The target is a PTS sugar transporter subunit IIA from Bacillota, possibly just one domain of it: IAIVVPFVLTVMFGKKRLAPEDLYRKDIYREENPENEIDGELAVEGGLDFVAPMTGRVLDLSDVEDKVFSDRLMGDGFAIELTESDVVSPVDGIVAMTYPSKHAFGLRADSGEEILIHIGMDTVELDGKGFESFVEANQRVKKGDLLCKVDLDYVKNQGKSLVSPVIFTSGEKVKLLNKETVKENEKIIEVEG

The starting binder is a nanobody of 117 residues: QVQLVESGGGLVQPGGSLRLSCAASRSLSDFMAMGWYRQAPGKERESVASHRSDGVIDYADSVKGRFTISRDNAKNTVYLQMNSLKPEDTAVYYCTTVDRETIRQSWGQGTQVTVSS

Predicted complex (target, then binder):
């Protein structure tokens, strides 16, 4: 069964200033208790309500020119080549993780899925320039809430791609609707996998 | 920024076994994913096995049931147990990691595995 037990991030402390590093460090805790292996079939109760977090051209993840994403080392997903500045939450949930360079956001959906939005390629190298974040770690968000504004011209002028992976890091399989382009807040994936 | 050193390769007969090791210069908790790729002469480097920090393990179809990835966090080491080896498994095997913070992939220098009678 393609839907396996999703891993739900558990915030050990709850304090906002410590939470991003604690969320990063959840793997230390899990490594001491190896393989909460995926066993059997698990249906996600409540179902995922997911909308496109970005406006742009839709790419299959296999077509992304970075093997970390195209080989699905981070999980299944898709990519959008961003053409407008707004990046929004695709789900109702919590911002589980933010990055100092503001180029990526980790989200935990109320339905249990964990999602990484990685804006552009190699954009960590921009050290936050060209990105304006509107959220913090542990902040609750609703579908469509603004996460980030991206200065598209700046990113392009620095020689960086705007192809932006959206990854289900909790292991769900993703099926894209047959679209070549998408606007933020539109449906982009089939939810009943 | 991270050094990955593979060992355990060699010459083995078809049906034999090898265990590859990859010692990392940093704590394995620094990585979102770890894994093994291989490259046969004239071919592109391909994924063999991966172990994500959340516990998810994936294998290439060609090695499922024969290869097992594992890790030892105390030794900062990732392993690939290779059983029932076939001539088609002949390749240079590379250890790889994906950094948690930068999401960049790092590679070791590789270890040769040759399966031949």
């Amino acid at each position: 069964i393609a839907i396996v037990v999703p891993f739900v991030l558990t915030v050990m402390f709850g304090k906002k200033r410590l939470a991003p590093e604690d969320l990063y460090r959840k793997d230390i805790y899990r490594e001491e208790n190896p393989e909460n292996e995926i066993d059997g079939e698990l249906a996600v109760e409540g179902g995922l309500d997911f909308v496109a977090p970005m406006t742009g051209r839709v790419l299959d993840l296999s077509d992304v020119e970075d093997k970390v994403f195209s080989d699905r080392l981070m999980g299944d997903g898709f990519a959008i080549e961003l053409t407008e500045s707004d990046v929004v939450s695709p789900v109702d949930g919590i911002v589980a993780m933010t990055y100092p360079s503001k180029h990526a956001f980790g989200l935990r959906a109320d339905s249990g899925e964990e999602i990484l939005i990685h804006i552009g390629m190699d954009t960590v190298e921009l050290d936050g320039k060209g990105f304006e974040s509107f959220v913090e770690a542990n902040q609750r968000v609703k579908k469509g809430d603004l996460l980030c504004k991206v200065d598209l011209d700046y990113v392009k002028n620095q020689g960086k791609s705007l192809v932006s992976p959206v990854i289900f890091t909790s292991g769900e399989k993703v099926k894209l609707l047959n679209k070549e382009t998408v606007k933020e807040n539109e449906k982009i994936i089939e939810v009943e996998g | 920024q991270v050094q990955l050193v593979e060992s355990g390769g060699g010459l083995v007969q078809p049906g034999g076994s090898l265990r590859l090791s990859c010692a990392a210069s940093r704590s394995l908790s620094d990585f979102m994913a770890m894994g093994w790729y291989r490259q046969a002469p004239g071919k592109e480097r391909e994924s063999v096995a991966s172990h994500r920090s959340d516990g998810v393990i994936d294998y290439a179809d060609s090695v499922k049931g024969r290869f097992t990835i594992s890790r030892d966090n105390a030794k900062n080491t990732v392993y690939l147990q290779m059983n029932s080896l076939k001539p088609e498994d002949t390749a240079v095997y590379y250890c790889t990691t994906v950094d948690r913070e930068t999401i960049r992939q790092s590679w070791g220098q590789g270890t040769q595995v040759t399966v031949s009678s």

Both chains are numbered sequentially, so the nanobody's positions don't follow an antibody numbering scheme. Every structure and binding effect below is a prediction, and none has been measured.

The site is a greasy patch with acidic residues alongside. The target's V68 and F69 sit in a helix, with L73 and M74 in the loop that follows. From the binder's CDR3, V98 and Q105 rest on V68, with V98 also reaching L73, while I103 lies against the target's F69, M74 and H118. The binder's M32 in CDR1 meets M74, and its R52 in CDR2 covers L73 and M74 and hydrogen-bonds to the backbone of T169. As for the acids, the target's D71 accepts a hydrogen bond from framework residue Y37, and its E125 forms a salt bridge with the binder's R104.

Each mutant is made from the working design, meaning the best one so far, and is compared with it.

## Leucine at position 32

The binder's M32 lies against the target's M74. Does M32→L bring about stronger binding than the starting design has?

No, predicted binding weakens sharply. The mutant has no reliable placement on the target, so there are no new contacts to read. Leucine is about as greasy as methionine but branched and less flexible, and it may fit poorly with the neighbors it has here. M32 stays.

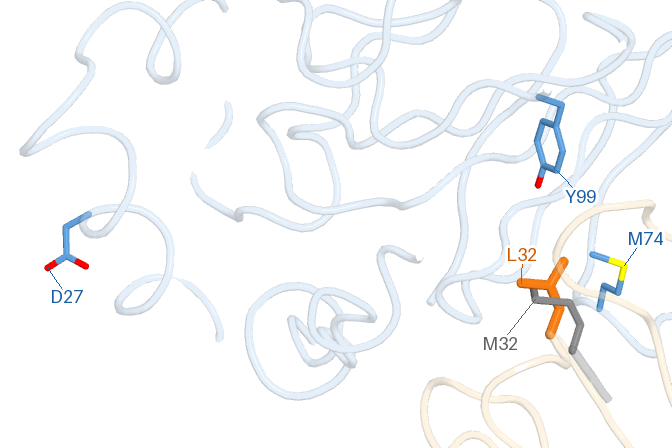
M32→L near the target's D27, M74 and Y99, with the old side chain in gray, the new one in orange and target residues in blue. The close-ups each come from a single predicted structure, whose polar contacts are dashed; some don't hold up in repeat predictions, and the text doesn't count them.

## Glycine at position 100

R100, in the binder's CDR3, only grazes the target's Y99. Would you expect R100→G to loosen the binder's hold?

Yes, the predicted hold loosens. G100 brushes the target's L9 and Y99. As the binder shifts, its R52 gains a hydrogen bond to the backbone of M74 and its R104 settles against V124, but these evidently don't compensate. Glycine may leave the loop too floppy, or the arginine may contribute more than its light contact suggests.

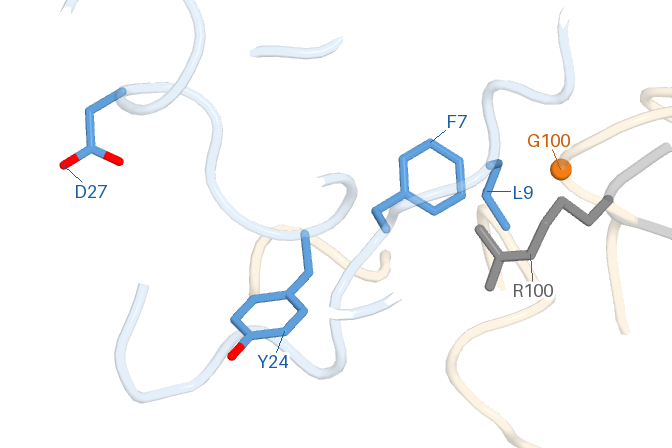
R100→G with the target's F7, L9, Y24 and D27.

## Leucine at position 29

S29, in CDR1, has no lasting contact with the target. If S29→L were adopted, would it be worth keeping?

Not especially; predicted binding barely changes. L29 just skims the target's Y24. The binder moves so that its S53 hydrogen-bonds to the backbone of L73 and M74 and leans on M74, while its R52 comes off M74. That looks like an even trade, and the starting design remains the working design.

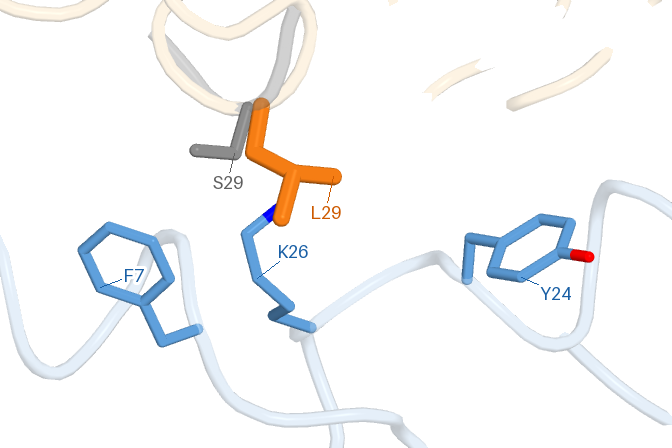
S29→L with the target's F7, Y24 and K26, the old binder laid onto the new pose.

## Isoleucine at position 100

Back in CDR3, the binder's R100 still has only that faint contact with the target's Y99. Does R100→I compromise binding?

Yes, the prediction is that it does. I100 makes glancing contact with the target's T10 and Y99, and the binder shifts, its R52 again finding the backbone of M74. Flexible glycine and stiff isoleucine both lose, so loop floppiness can't be the whole story. More likely, arginine's reach or charge is useful here, and it stays.

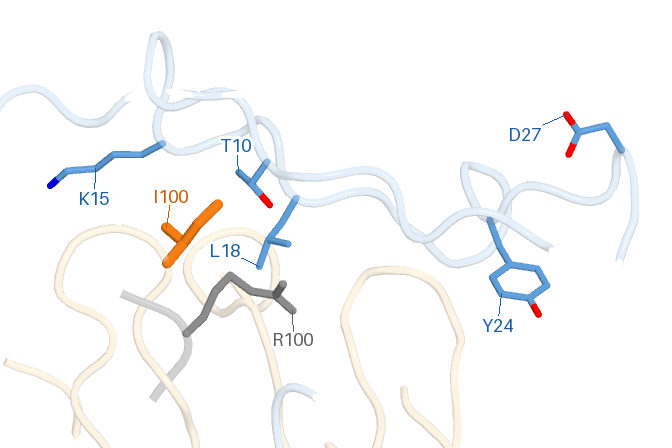
R100→I with the target's T10, K15, L18, Y24 and D27.

## Arginine at position 30

D30, in CDR1, makes no consistent contact with the target. Does reversing its charge with D30→R strengthen binding?

No, computed binding weakens. R30 hardly reaches the target's P20 and finds no salt bridge. In the shifted complex, the binder's R52 swaps its packing on M74 for a hydrogen bond to that residue's backbone. The contacts don't clearly explain the decline, and the change is dropped.

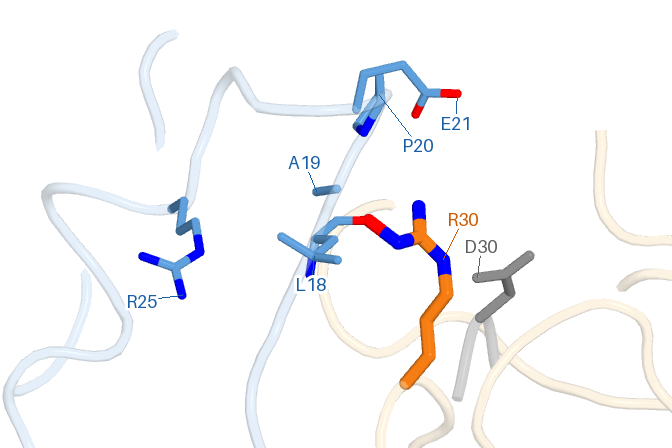
D30→R with the target's L18, A19, P20, E21 and R25.

## Tyrosine at position 31

Next along CDR1, F31 also stays clear of the target. Would you expect F31→Y, which adds only a hydroxyl group, to loosen the hold?

Yes, the modelled hold loosens. Y31 makes no regular contact either, although the binder shifts. The interface offers no explanation, but the ring may help shape CDR1 from within, where a polar group could be unwelcome. F31 is kept.

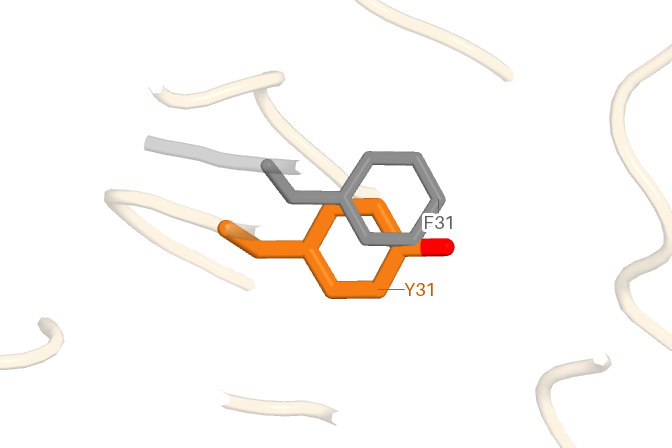
F31→Y, with no target residue close enough to be drawn.

## Isoleucine at position 53

S53, in CDR2, has no settled partner on the target. Would S53→I be worth adopting?

Not especially; predicted binding is about the same. The binder moves, but I53 finds no partner either. A greasy side chain generally pays off when it is buried against something, and this one apparently isn't. The working design is still the original.

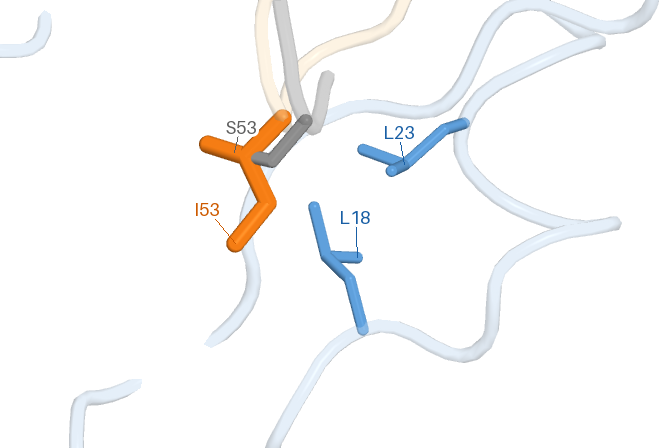
S53→I with the target's L18 and L23, the old binder laid onto the new pose.

## Glutamate at position 33

The small side chain of A33, in CDR1, only just reaches the target's L73. Does A33→E compromise binding?

Yes, predicted binding suffers badly, and the mutant no longer has a dependable position on the target. A plausible reason is that glutamate brings a charge up against the hydrophobic L73, where it would have to shed water with little in return. The change is discarded.

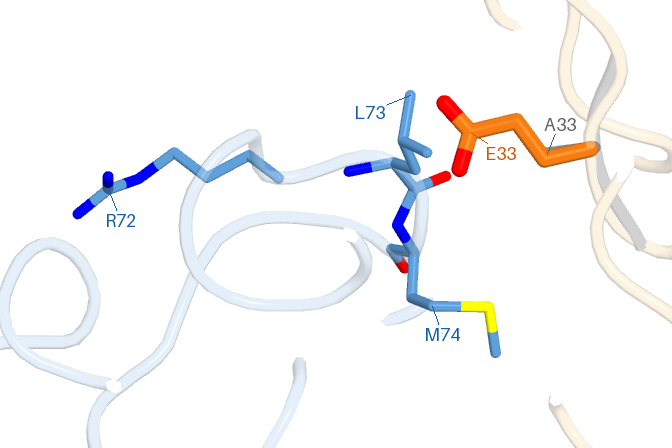
A33→E with the target's R72, L73 and M74, the mutant laid onto the earlier design's pose.

## Valine at position 33

The binder's A33 is back in place, in light contact with the target's L73. Does A33→V bring about stronger binding?

Yes, stronger binding is predicted. V33 sits snugly against L73. The binder also shifts, giving its R52 a hydrogen bond to the backbone of M74 and bringing its R104 onto V124. Those same gains appeared with R100→G, which lost, so the likelier cause is valine filling a greasy gap that alanine leaves open. This mutant becomes the working design.

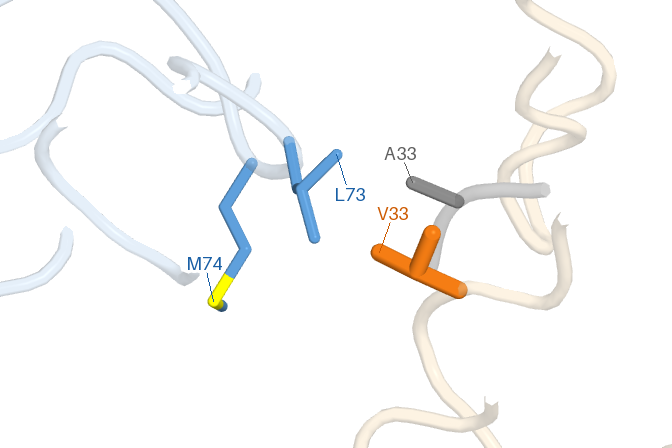
A33→V with the target's L73 and M74.

## Aspartate at position 102

In the working design, T102 of CDR3 rests on the target's V124. Would you expect T102→D to loosen the hold?

Yes, the predicted hold loosens a great deal. D102 still meets V124, but the binder moves and its R104 loses contact with that valine. Aspartate lacks threonine's methyl group and puts a negative charge beside a hydrophobic residue, close to the target's acidic D122 and E125. Either could be costly, and T102 stays.

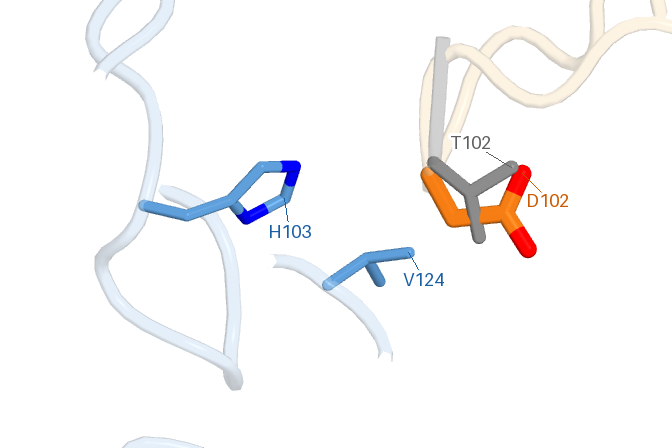
T102→D with the target's H103 and V124, the old binder laid onto the new pose.

## Leucine at position 32, beside V33

The binder's M32 still lies against the target's M74, now with valine as its neighbor. If M32→L were adopted here, would it be worth keeping?

Yes, predicted binding improves. The binder shifts, and L32 keeps the contact with M74 while adding one with the target's M12. This very change failed badly in the starting design, and the only difference in sequence is A33→V. Perhaps valine seats CDR1 so that leucine can fit against both methionines. The working design now carries M32→L/A33→V.

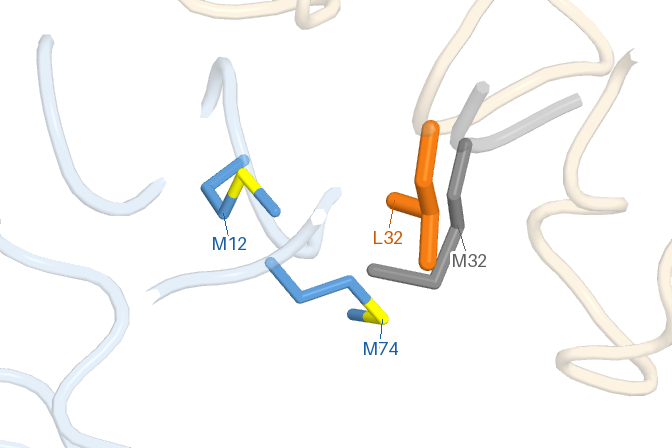
M32→L with the target's M12 and M74.

## Isoleucine at position 33

The binder's V33 presses on the target's L73. Does the slightly larger side chain of V33→I compromise binding?

No, it roughly matches the working design in the prediction. I33 reaches both L73 and M74, and the shifted binder brings R52, S53 and D54 to the target's F13. In exchange, its R52 loses the hydrogen bond to M74's backbone and its I103 comes off M74. The extra carbon seems to rearrange contacts for no net gain, so valine stays.

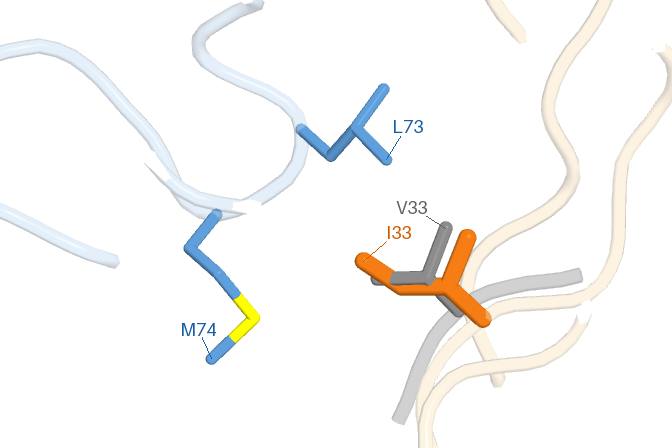
V33→I with the target's L73 and M74.

## Phenylalanine at position 105

Q105, in CDR3, lies against the target's V68. Does Q105→F strengthen binding?

No, predicted binding weakens greatly. F105 touches both V68 and L73 in a shifted complex, which on paper suits a greasy patch, so the contacts don't account for the loss. The rigid ring may push the binder out of its preferred seating. Q105 is retained.

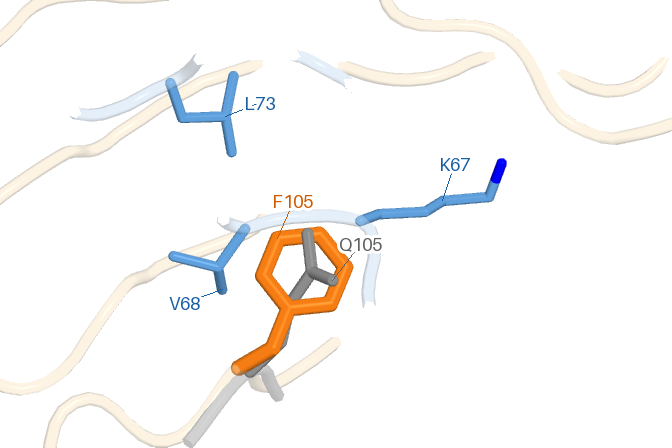
Q105→F with the target's K67, V68 and L73.

## Glutamine at position 27

S27, in CDR1, has no persistent contact with the target. Would you expect S27→Q to loosen the hold?

No, the computed hold is essentially unchanged. Q27 doesn't engage the target either, and the binder stays put. One polar residue replaces another at what is probably a solvent-facing spot, and the working design carries on without it.

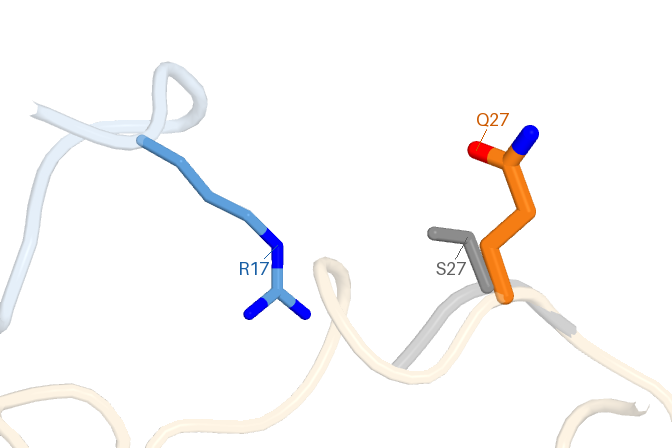
S27→Q with the target's R17.

## Tyrosine at position 55

G55, in CDR2, makes no regular contact with the target. Would G55→Y be worth adopting?

No, predicted binding declines steeply. Y55 hydrogen-bonds to the target's E114, but the whole binder sits in a different orientation. Glycine allows backbone angles that other residues resist, so tyrosine may distort the CDR2 turn, or simply be too bulky. G55 stays.

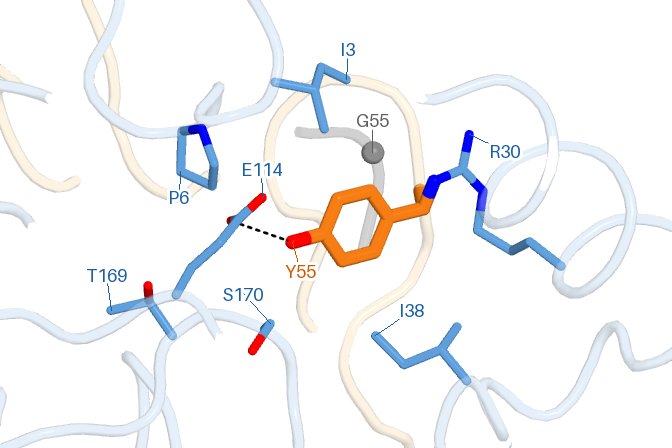
G55→Y with the target's I3, P6, R30, I38, E114, T169 and S170.

## What this target wants

The best design carries M32→L/A33→V and is predicted to bind far better than the start, with a confidently modelled interface: QVQLVESGGGLVQPGGSLRLSCAASRSLSDFLVMGWYRQAPGKERESVASHRSDGVIDYADSVKGRFTISRDNAKNTVYLQMNSLKPEDTAVYYCTTVDRETIRQSWGQGTQVTVSS

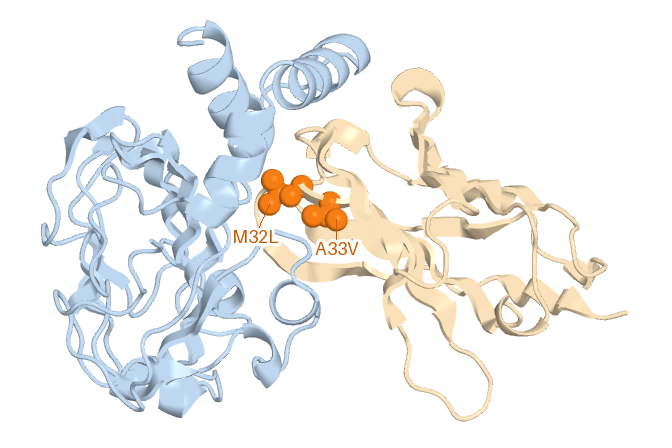
The whole final complex, with the target in pale blue, the binder in pale orange and the side chains that differ from the start as orange spheres.

The predictions favor medium-sized aliphatic side chains from CDR1 on the target's greasy patch. Position 33 wants valine against L73, with isoleucine doing about as well as valine. Position 32 does best with leucine against M12 and M74, but that gain appears beside V33 and not beside A33.

CDR3 supplies much of the rest. The binder's V98 and Q105 cover V68, T102 rests on V124, and I103 nestles among the target's M74, Y99, L116 and H118. Polar anchors surround this core: the binder's Y37 bonds to D71, R104 forms salt bridges with D122 and E125, and R52 bonds to the backbone of M74 and T169. The binder's R100 ends up hydrogen-bonded to the backbone of V11 and M12, with S53 and D54 also meeting V11. Y37, R52, V98, I103 and R104 were never varied, so the case for them rests on modelled contacts alone.

The predictions argue against acids at binder positions 33 and 102, large rings at 55 and 105, and trading R100 for glycine or isoleucine. They also favor keeping D30 and F31, although neither steadily touches the target, while the changes at 27, 29 and 53 make little difference. Extra contacts don't guarantee better predicted binding here, and a change that fails once can deserve another try after its neighbor has changed.